# Minibinder variants against a DUF3304 domain-containing protein

The target is a DUF3304 domain-containing protein from Gammaproteobacteria.

Target sequence: MSVWIRNYRITQWICGLLGFALVGCSTAENEMAGGNLTSVNHVDGTAVNWLEVNGYRTVGGGGRACCIVLPIKWRPGLMANIEWEVDPDADVIPPPLGTDEFREFMDKHELNYKRYSTTVEIPEWPGNESCDLAIHFLPCQQVKVTTSCWGVGDPQYPIKEPRHMKEPAVCPK

Starting binder sequence: MRRRVIVEVDPEGPLRVRDPETDDSYELFYFNDKFKAKDDDGDYYKAERVDPISNDHFYVYLPD

Co-folded model of the target and the binder:
């Protein structure tokens, strides 16, 4: 009688510990959520044709794309693997859209496109708050990333570089 | 003619949009301050955002 009761209580503790461990392993710390991806190109005379962050691709030219998948909680070492394509001569005046001349122009123009990649640490964001992942393209293929909930023009926005910059003739090493 | 198209996620190629009614597909570009769509025949069309702040849906302007 007492042996069976003792074994039943031991079994309850073992099952409870396994259940607790399974619940602990499924905590929100590893949960993922969709967020907005956007970009800002600071380099006048150029355009970003597209960007890709951690395998999620969107158009250049600003706007918000939903949804890039990120953990709900930030952790140290969280990285943005960024690939993008640049049109280095974006201010050129093309032939009229829909003409054979436009098609021929684009065939040559696209030969000048350049692709870049970098990896940047994603900055800490508060708690579970979801704000834009913003990719800032700067001269000489520099990239800064922000998770700020402030608007770009706000004094508290972390990217301080001017909205409009020029690509130098020679990039510093 | 104006078609509403939906952005597809494509991890390897150019960004593409698809017309859910016709199943036509286009490569989506931003060039010279305007969006453009290129069909599989290499023809180019005007495109623009449906919502000015969203990259999820576009209009493509086709001749008729």
């Amino acid at each position: 009688m007492s042996v069976w009761i003792r074994n039943y209580r031991i079994t309850q503790w073992i099952c409870g510990l396994l259940g607790f461990a399974l619940v602990g392993c499924s905590t929100a710390e590893n949960e993922m959520a969709g967020g907005n991806l956007t970009s800002v190109n600071h380099v006048d005379g150029t355009a970003v044709n597209w960007l890709e962050v951690n395998g999620y691709r969107t158009v250049g030219g600003g706007g918000r794309a939903c949804c890039i998948v990120l953990p709900i909680k930030w952790r140290p070492g969280l990285m943005a693997n960024i690939e993008w394509e640049v049109d280095p001569d974006a201010d050129v005046i093309p032939p009229p859209l829909g003409t054979d001349e436009f098609r021929e122009f684009m065939d040559k123009h696209e030969l000048n496109y350049k692709r870049y990649s970098t990896t940047v640490e994603i900055p800490e964001w508060p708690g579970n708050e979801s704000c834009d992942l913003a990719i800032h393209f700067l001269p000489c293929q520099q990239v800064k990333v922000t998770t700020s909930c402030w608007g770009v023009g706000d004094p508290q926005y972390p990217i301080k570089e001017p909205r409009h910059m020029k690509e130098p003739a020679v990039c510093p090493k | 003619m104006r078609r509403r198209v939906i952005v597809e996620v494509d991890p390897e190629g150019p960004l593409r949009v698809r017309d859910p009614e016709t199943d036509d597909s286009y490569e989506l570009f931003y060039f010279n301050d305007k969006f453009k769509a290129k069909d599989d025949d290499g023809d180019y069309y005007k495109a623009e955002r449906v919502d000015p702040i969203s990259n999820d849906h576009f209009y493509v302007y086709l001749p008729d």

All structures and binding effects described here are computed rather than measured.

## The Leu97/Phe102 patch and the Arg64 loop

The first mutant is K36Y, on binder strand 4, where Lys36 lies against the target's Leu97 and Phe102. It is predicted to bind far worse than the start, which remains the current lead. Tyr36 reaches the same pair, but the binder's Phe31 leaves Phe102 and its Arg49 loses hydrogen bonds to the target backbone, suggesting that the ring shifts the fit.

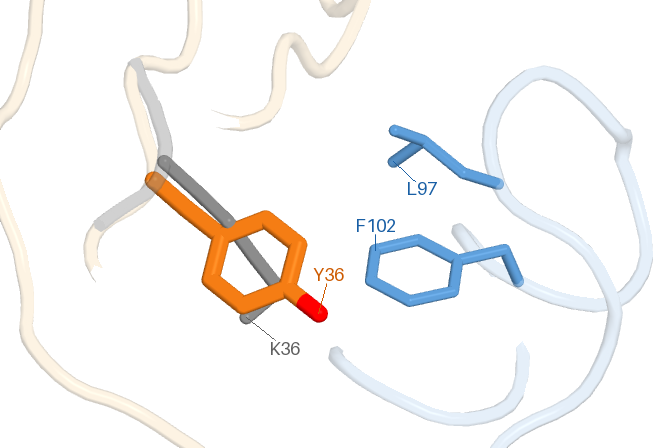
K36Y beside target Leu97 and Phe102, with the old side chain in gray, the new one in orange and target residues in blue. In every panel, a dashed line is a polar contact in that particular model; the text follows the consensus of the predictions, so the two can differ.

L15Y+N55T changes Leu15 on strand 2, which rests on target residues Arg57 to Val59, and the loop residue Asn55, which hydrogen-bonds to target Thr58, Gly62 and Arg64. Computed binding goes down sharply. The complex cannot be modelled reliably, so there are no contacts to interpret, and either edit could be responsible.

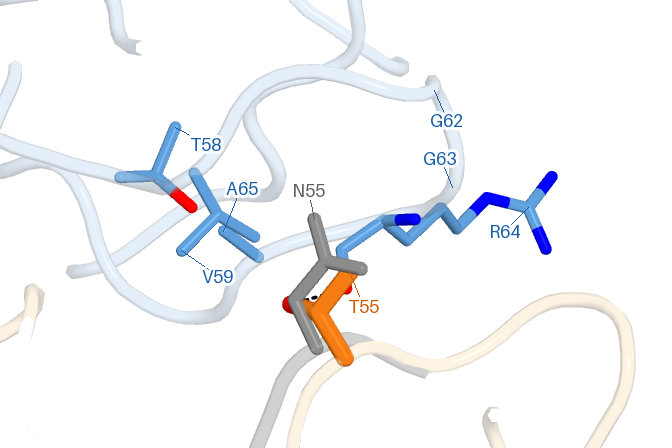
N55T with target Thr58, Val59 and Gly62 to Ala65.

K36Y+I53D pairs the edit facing target Leu97 and Phe102 with one at the loop residue Ile53, whose backbone hydrogen-bonds to that of target Arg64. Predicted binding is greatly improved, and the current lead now carries both edits. Both positions keep their partners. Since K36Y alone fares badly, the gain traces to I53D, at least alongside Tyr36, perhaps because a negative charge suits the surroundings of Arg64, although no salt bridge appears.

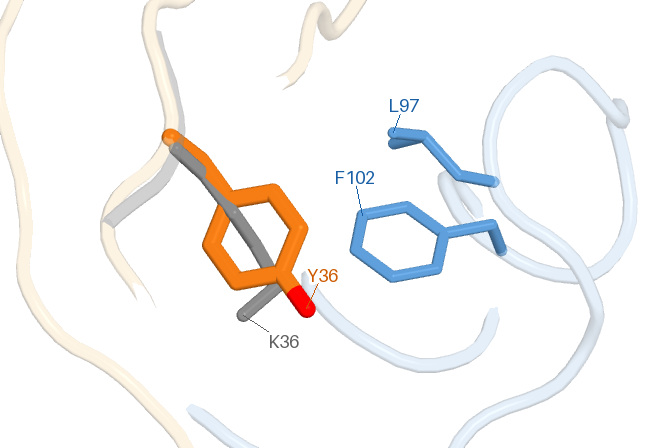
The K36Y edit of K36Y+I53D, with target Leu97 and Phe102.

## Around the target's Arg57 strand and nearby loops

G13D+K38R alters Gly13 on strand 2, whose backbone hydrogen-bonds to target Arg57, and Lys38 on strand 4, which has no stable partner. Predicted binding is essentially unchanged, and neither edit is kept. Neither new side chain engages the target. The Gly13 bond is lost, but gains elsewhere, including binder Pro14 against Arg57, may compensate.

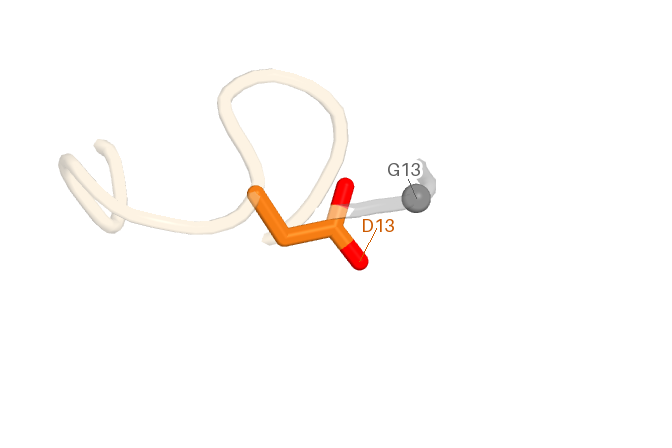
G13D, with the old binder laid onto the new pose and no target residue near enough to draw.

S54D replaces a loop serine that only grazes target Gly63 and Arg64. The predicted effect is neutral, so the current lead stands. Asp54 stays peripheral. The binder's Asp53 gains a salt bridge with Arg64 while its Phe31 loses target Val92, changes that may cancel out.

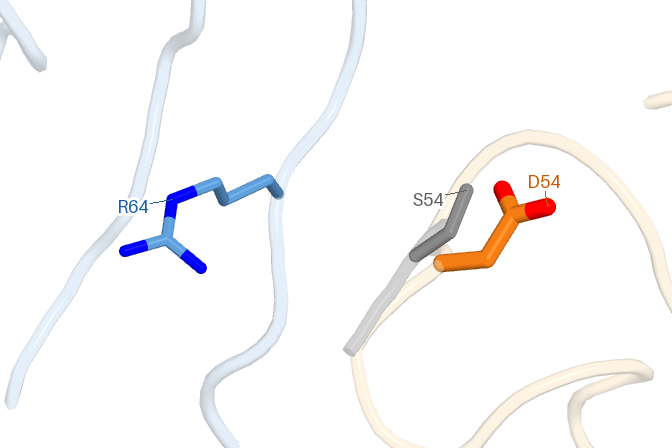
S54D next to target Arg64.

In D10E+L28E, the original Asp10 on strand 1 has no lasting target contact, while Leu28 on strand 3 sits against target Val59. This mutant is predicted to bind much worse. Glu10 remains free, Glu28 hardly reaches Val59, and binder Gly13 loses its bond to target Arg57. Placing a charge at a hydrophobic contact is the likelier cause, though L28E is not tested alone.

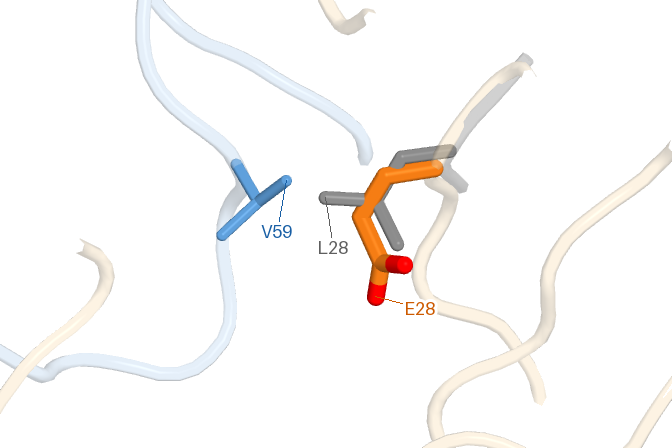
L28E facing target Val59.

N32E+Y36W edits the loop residue Asn32, which skims target Ala90 to Pro94, and Tyr36, which covers target Leu97 and Phe102. The predicted effect is strongly negative. Glu32 remains in loose contact, and Trp36 keeps Leu97 but loses Phe102. The larger ring may fit poorly, or the acid may be unwelcome near target Asp91.

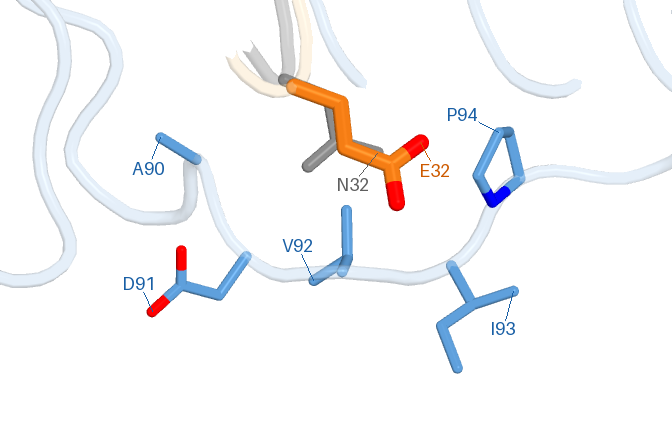
N32E along target residues Ala90 to Pro94.

L28E+Y36R puts charges in place of Leu28, which meets target Val59, and Tyr36, which meets target Leu97 and Phe102. Computed binding drops steeply. Glu28 has no stable contact, Arg36 retains only Phe102, and binder Leu15 also comes off Val59. The lost hydrophobic packing probably outweighs a new salt bridge between binder Lys38 and target Glu110.

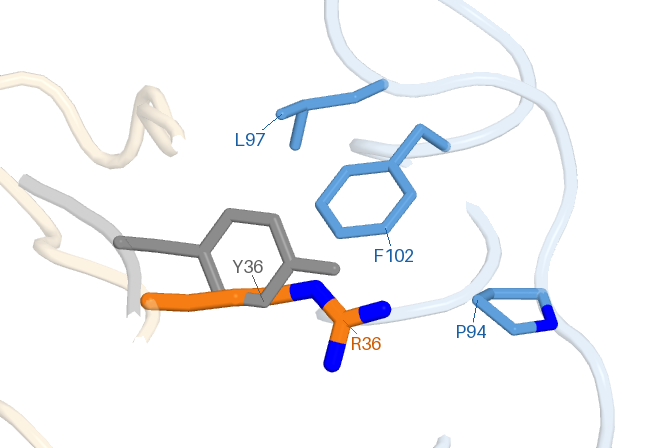
Y36R with target Pro94, Leu97 and Phe102.

## The target's glycine-rich loop and Cys66

L28P+R49N changes Leu28, beside target Val59, and Arg49 on strand 5, which hydrogen-bonds to the backbone of target Gly61 and Gly62. The pair is expected to hurt binding. Pro28 still touches Val59, but Asn49 appears too short to reach the glycines, and binder Asn55 rearranges its hydrogen bonds. Proline can also distort a strand, so both edits are suspect.

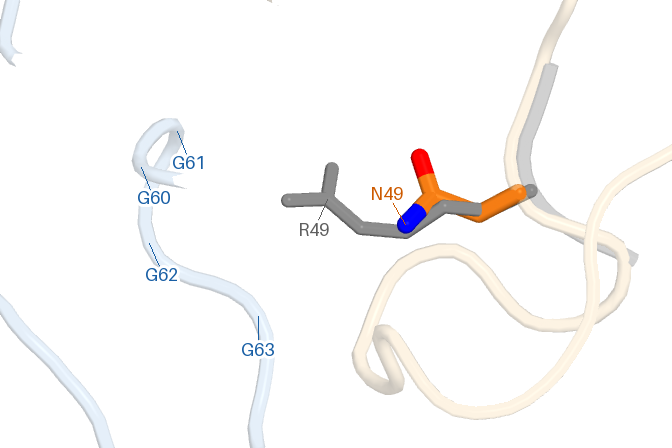
R49N opposite target Gly60 to Gly63.

D56Y replaces a loop aspartate that hydrogen-bonds to the backbone of target Cys66. Predicted binding is reduced. Tyr56 keeps a hydrogen bond and adds packing against Cys66, so the contacts do not explain the result. Losing the loop's negative charge may matter.

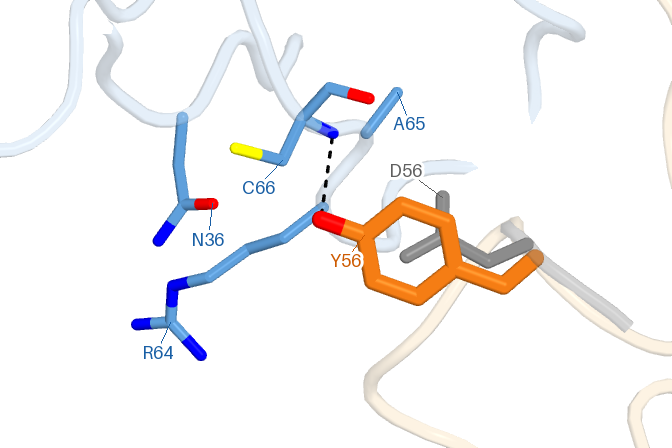
D56Y with target Asn36, Arg64, Ala65 and Cys66.

G13D+S54D combines edits at Gly13, bonded to target Arg57, and Ser54, lightly touching target Gly63 and Arg64. Computed binding goes down, although each edit appeared earlier in a neutral mutant. Asp13 loses the Arg57 bond, Asp54 only brushes Arg64, and binder Phe31 leaves target Val92. Small costs may be adding up.

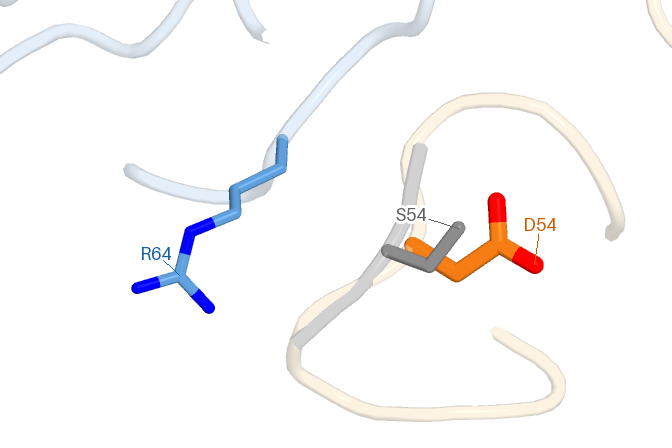
The S54D edit of G13D+S54D, near target Arg64.

D56F returns to the aspartate bonded to target Cys66. This mutant is predicted to bind worse. Phe56 makes no hydrogen bond and scarcely meets Cys66. Because tyrosine keeps a bond and also falls behind, lost charge or added bulk better explains the two results.

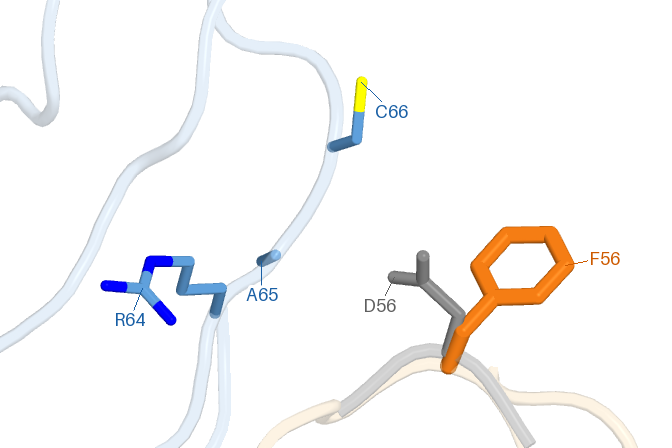
D56F with target Arg64, Ala65 and Cys66.

Y30E replaces a strand 3 tyrosine lying against target Gly60 and Gly61. The predicted effect is negative. Glu30 only grazes target Asn49, and the binder's Leu28 and Phe31 lose target Val59 and Met106, respectively. Glycines leave the backbone exposed for a flat ring to cover, a job that glutamate probably does poorly.

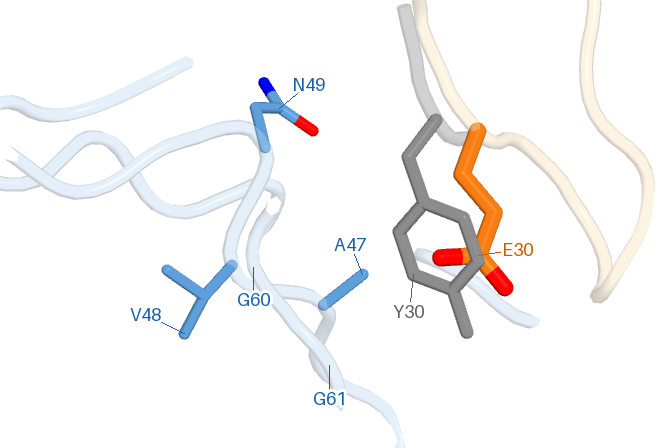
Y30E with target Ala47 to Asn49, Gly60 and Gly61.

## The target's strands and helical face

P14K changes a strand 2 proline in marginal contact with target Arg57. Computed binding goes up, and Lys14 joins the current lead. The lysine has no stable target partner, so the contacts offer no explanation. Removing proline restores a backbone NH and may let the strand form more readily.

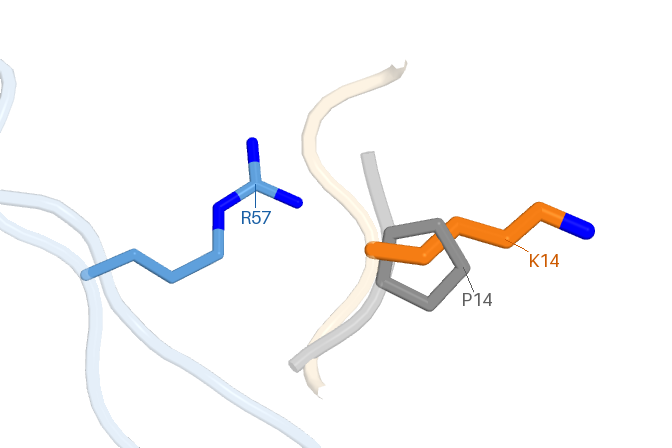
P14K near target Arg57.

Y36F removes the hydroxyl from the ring resting on target Leu97 and Phe102. Predicted binding is about the same, and Tyr36 stays. Phe36 holds both contacts, which suggests that the hydroxyl contributes little.

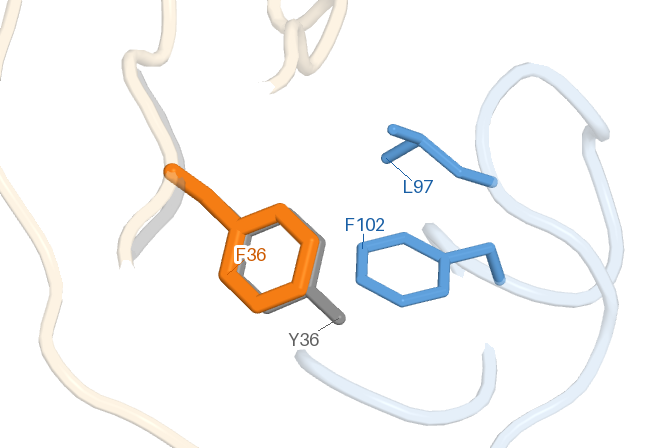
Y36F against target Leu97 and Phe102.

Y30E+K46E alters Tyr30, now touching target Ala47, Gly60 and Gly61, and Lys46 on strand 5, at the fringe of target Leu97. The combination is expected to hurt binding badly. Both glutamates make only glancing contacts, and the binder's Arg49 and Asn55 lose their bonds to target Gly62. Losing the ring probably matters again, but the share due to K46E is uncertain because the current lead has changed since Y30E was tried alone.

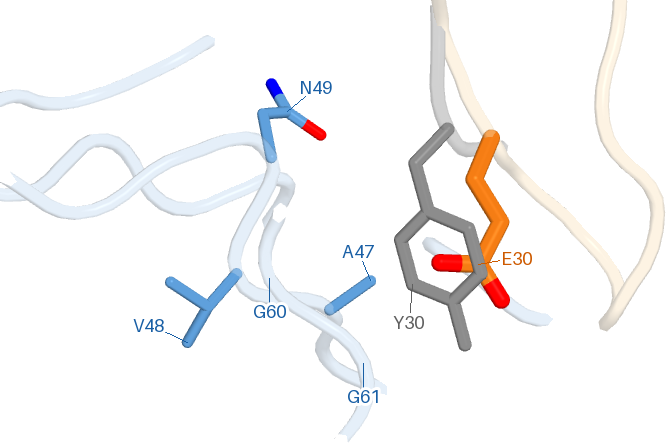
The Y30E edit of Y30E+K46E, with target Ala47 to Asn49, Gly60 and Gly61.

F29K replaces a strand 3 phenylalanine that just reaches Glu110 on the target's helix. It is predicted to bind better and becomes the current lead. Lys29 forms a salt bridge with Glu110 while the other contacts hold, so charge pairing is the likely reason.

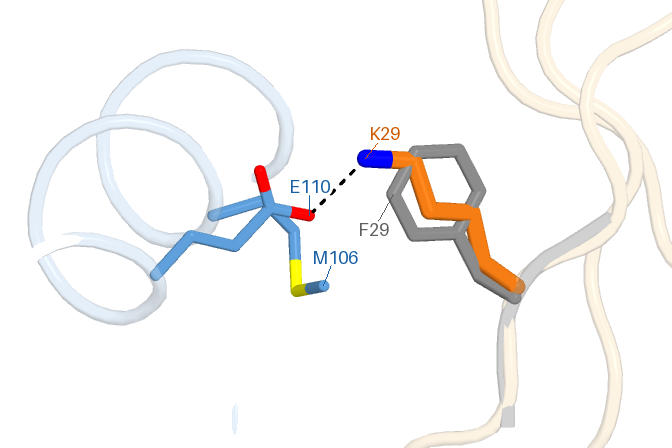
F29K with target Met106 and Glu110.

K38R swaps one basic residue for another where Lys38 lightly touches target Asp107. Computed binding holds level, and the edit is not kept. Arg38 is just as loosely placed, apparently gaining nothing from its longer reach.

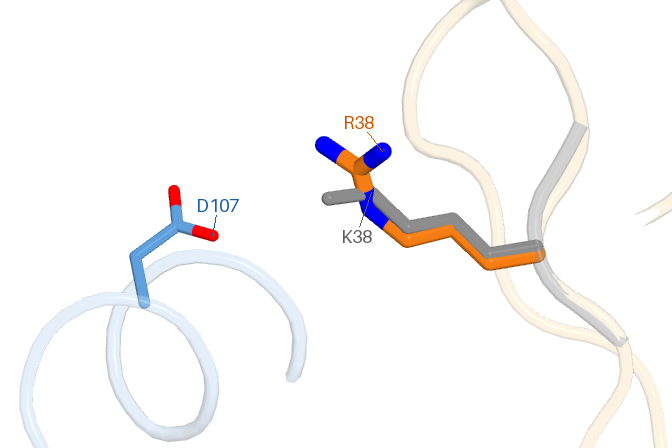
K38R near target Asp107.

L15Q replaces the leucine nestled against target Trp50, Arg57, Thr58 and Val59. Predicted binding is reduced. Gln15 touches the same residues, so lost contacts do not account for this. A polar amide is probably a poorer match for the nonpolar surfaces of Trp50 and Val59.

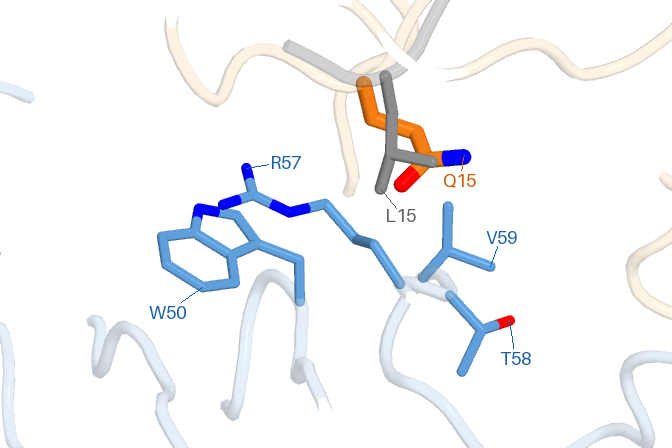
L15Q with target Trp50, Arg57, Thr58 and Val59.

## The whole interface

The best design overall is K36Y+I53D+P14K+F29K. It is predicted to bind far better than the start, and its interface is modelled with confidence.

Final binder sequence: MRRRVIVEVDPEGKLRVRDPETDDSYELKYFNDKFYAKDDDGDYYKAERVDPDSNDHFYVYLPD

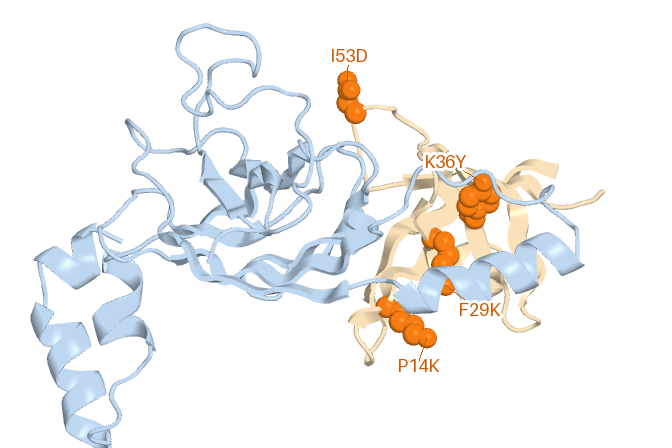
The final complex, with the target in pale blue, the binder in pale orange and side chains that differ from the start as orange spheres.

The predictions favor a binder that covers target Val59 with hydrophobic side chains, here Leu15, Leu28 and Phe35. Along the target's glycine-rich loop, they favor a ring at binder position 30, hydrogen bonds from Arg49 and Asn55, and aspartates at 53 and 56, near target Arg64 and Cys66.

Against the target's helix, the modelled binder packs Phe31 and Tyr44, and pairs Asp43 with target Arg103 and Lys29 with target Glu110. Of these binder positions, only 29 is tested by an edit. With Asp53 present, tyrosine and phenylalanine serve about equally at binder position 36, and lysine is preferred to proline at 14.

The predictions argue against glutamine at binder position 15, glutamate at 30 and aromatic rings at 56. Judging only from combined edits, they also disfavor glutamate or proline at 28, tryptophan or arginine at 36, and shortening Arg49 or Asn55.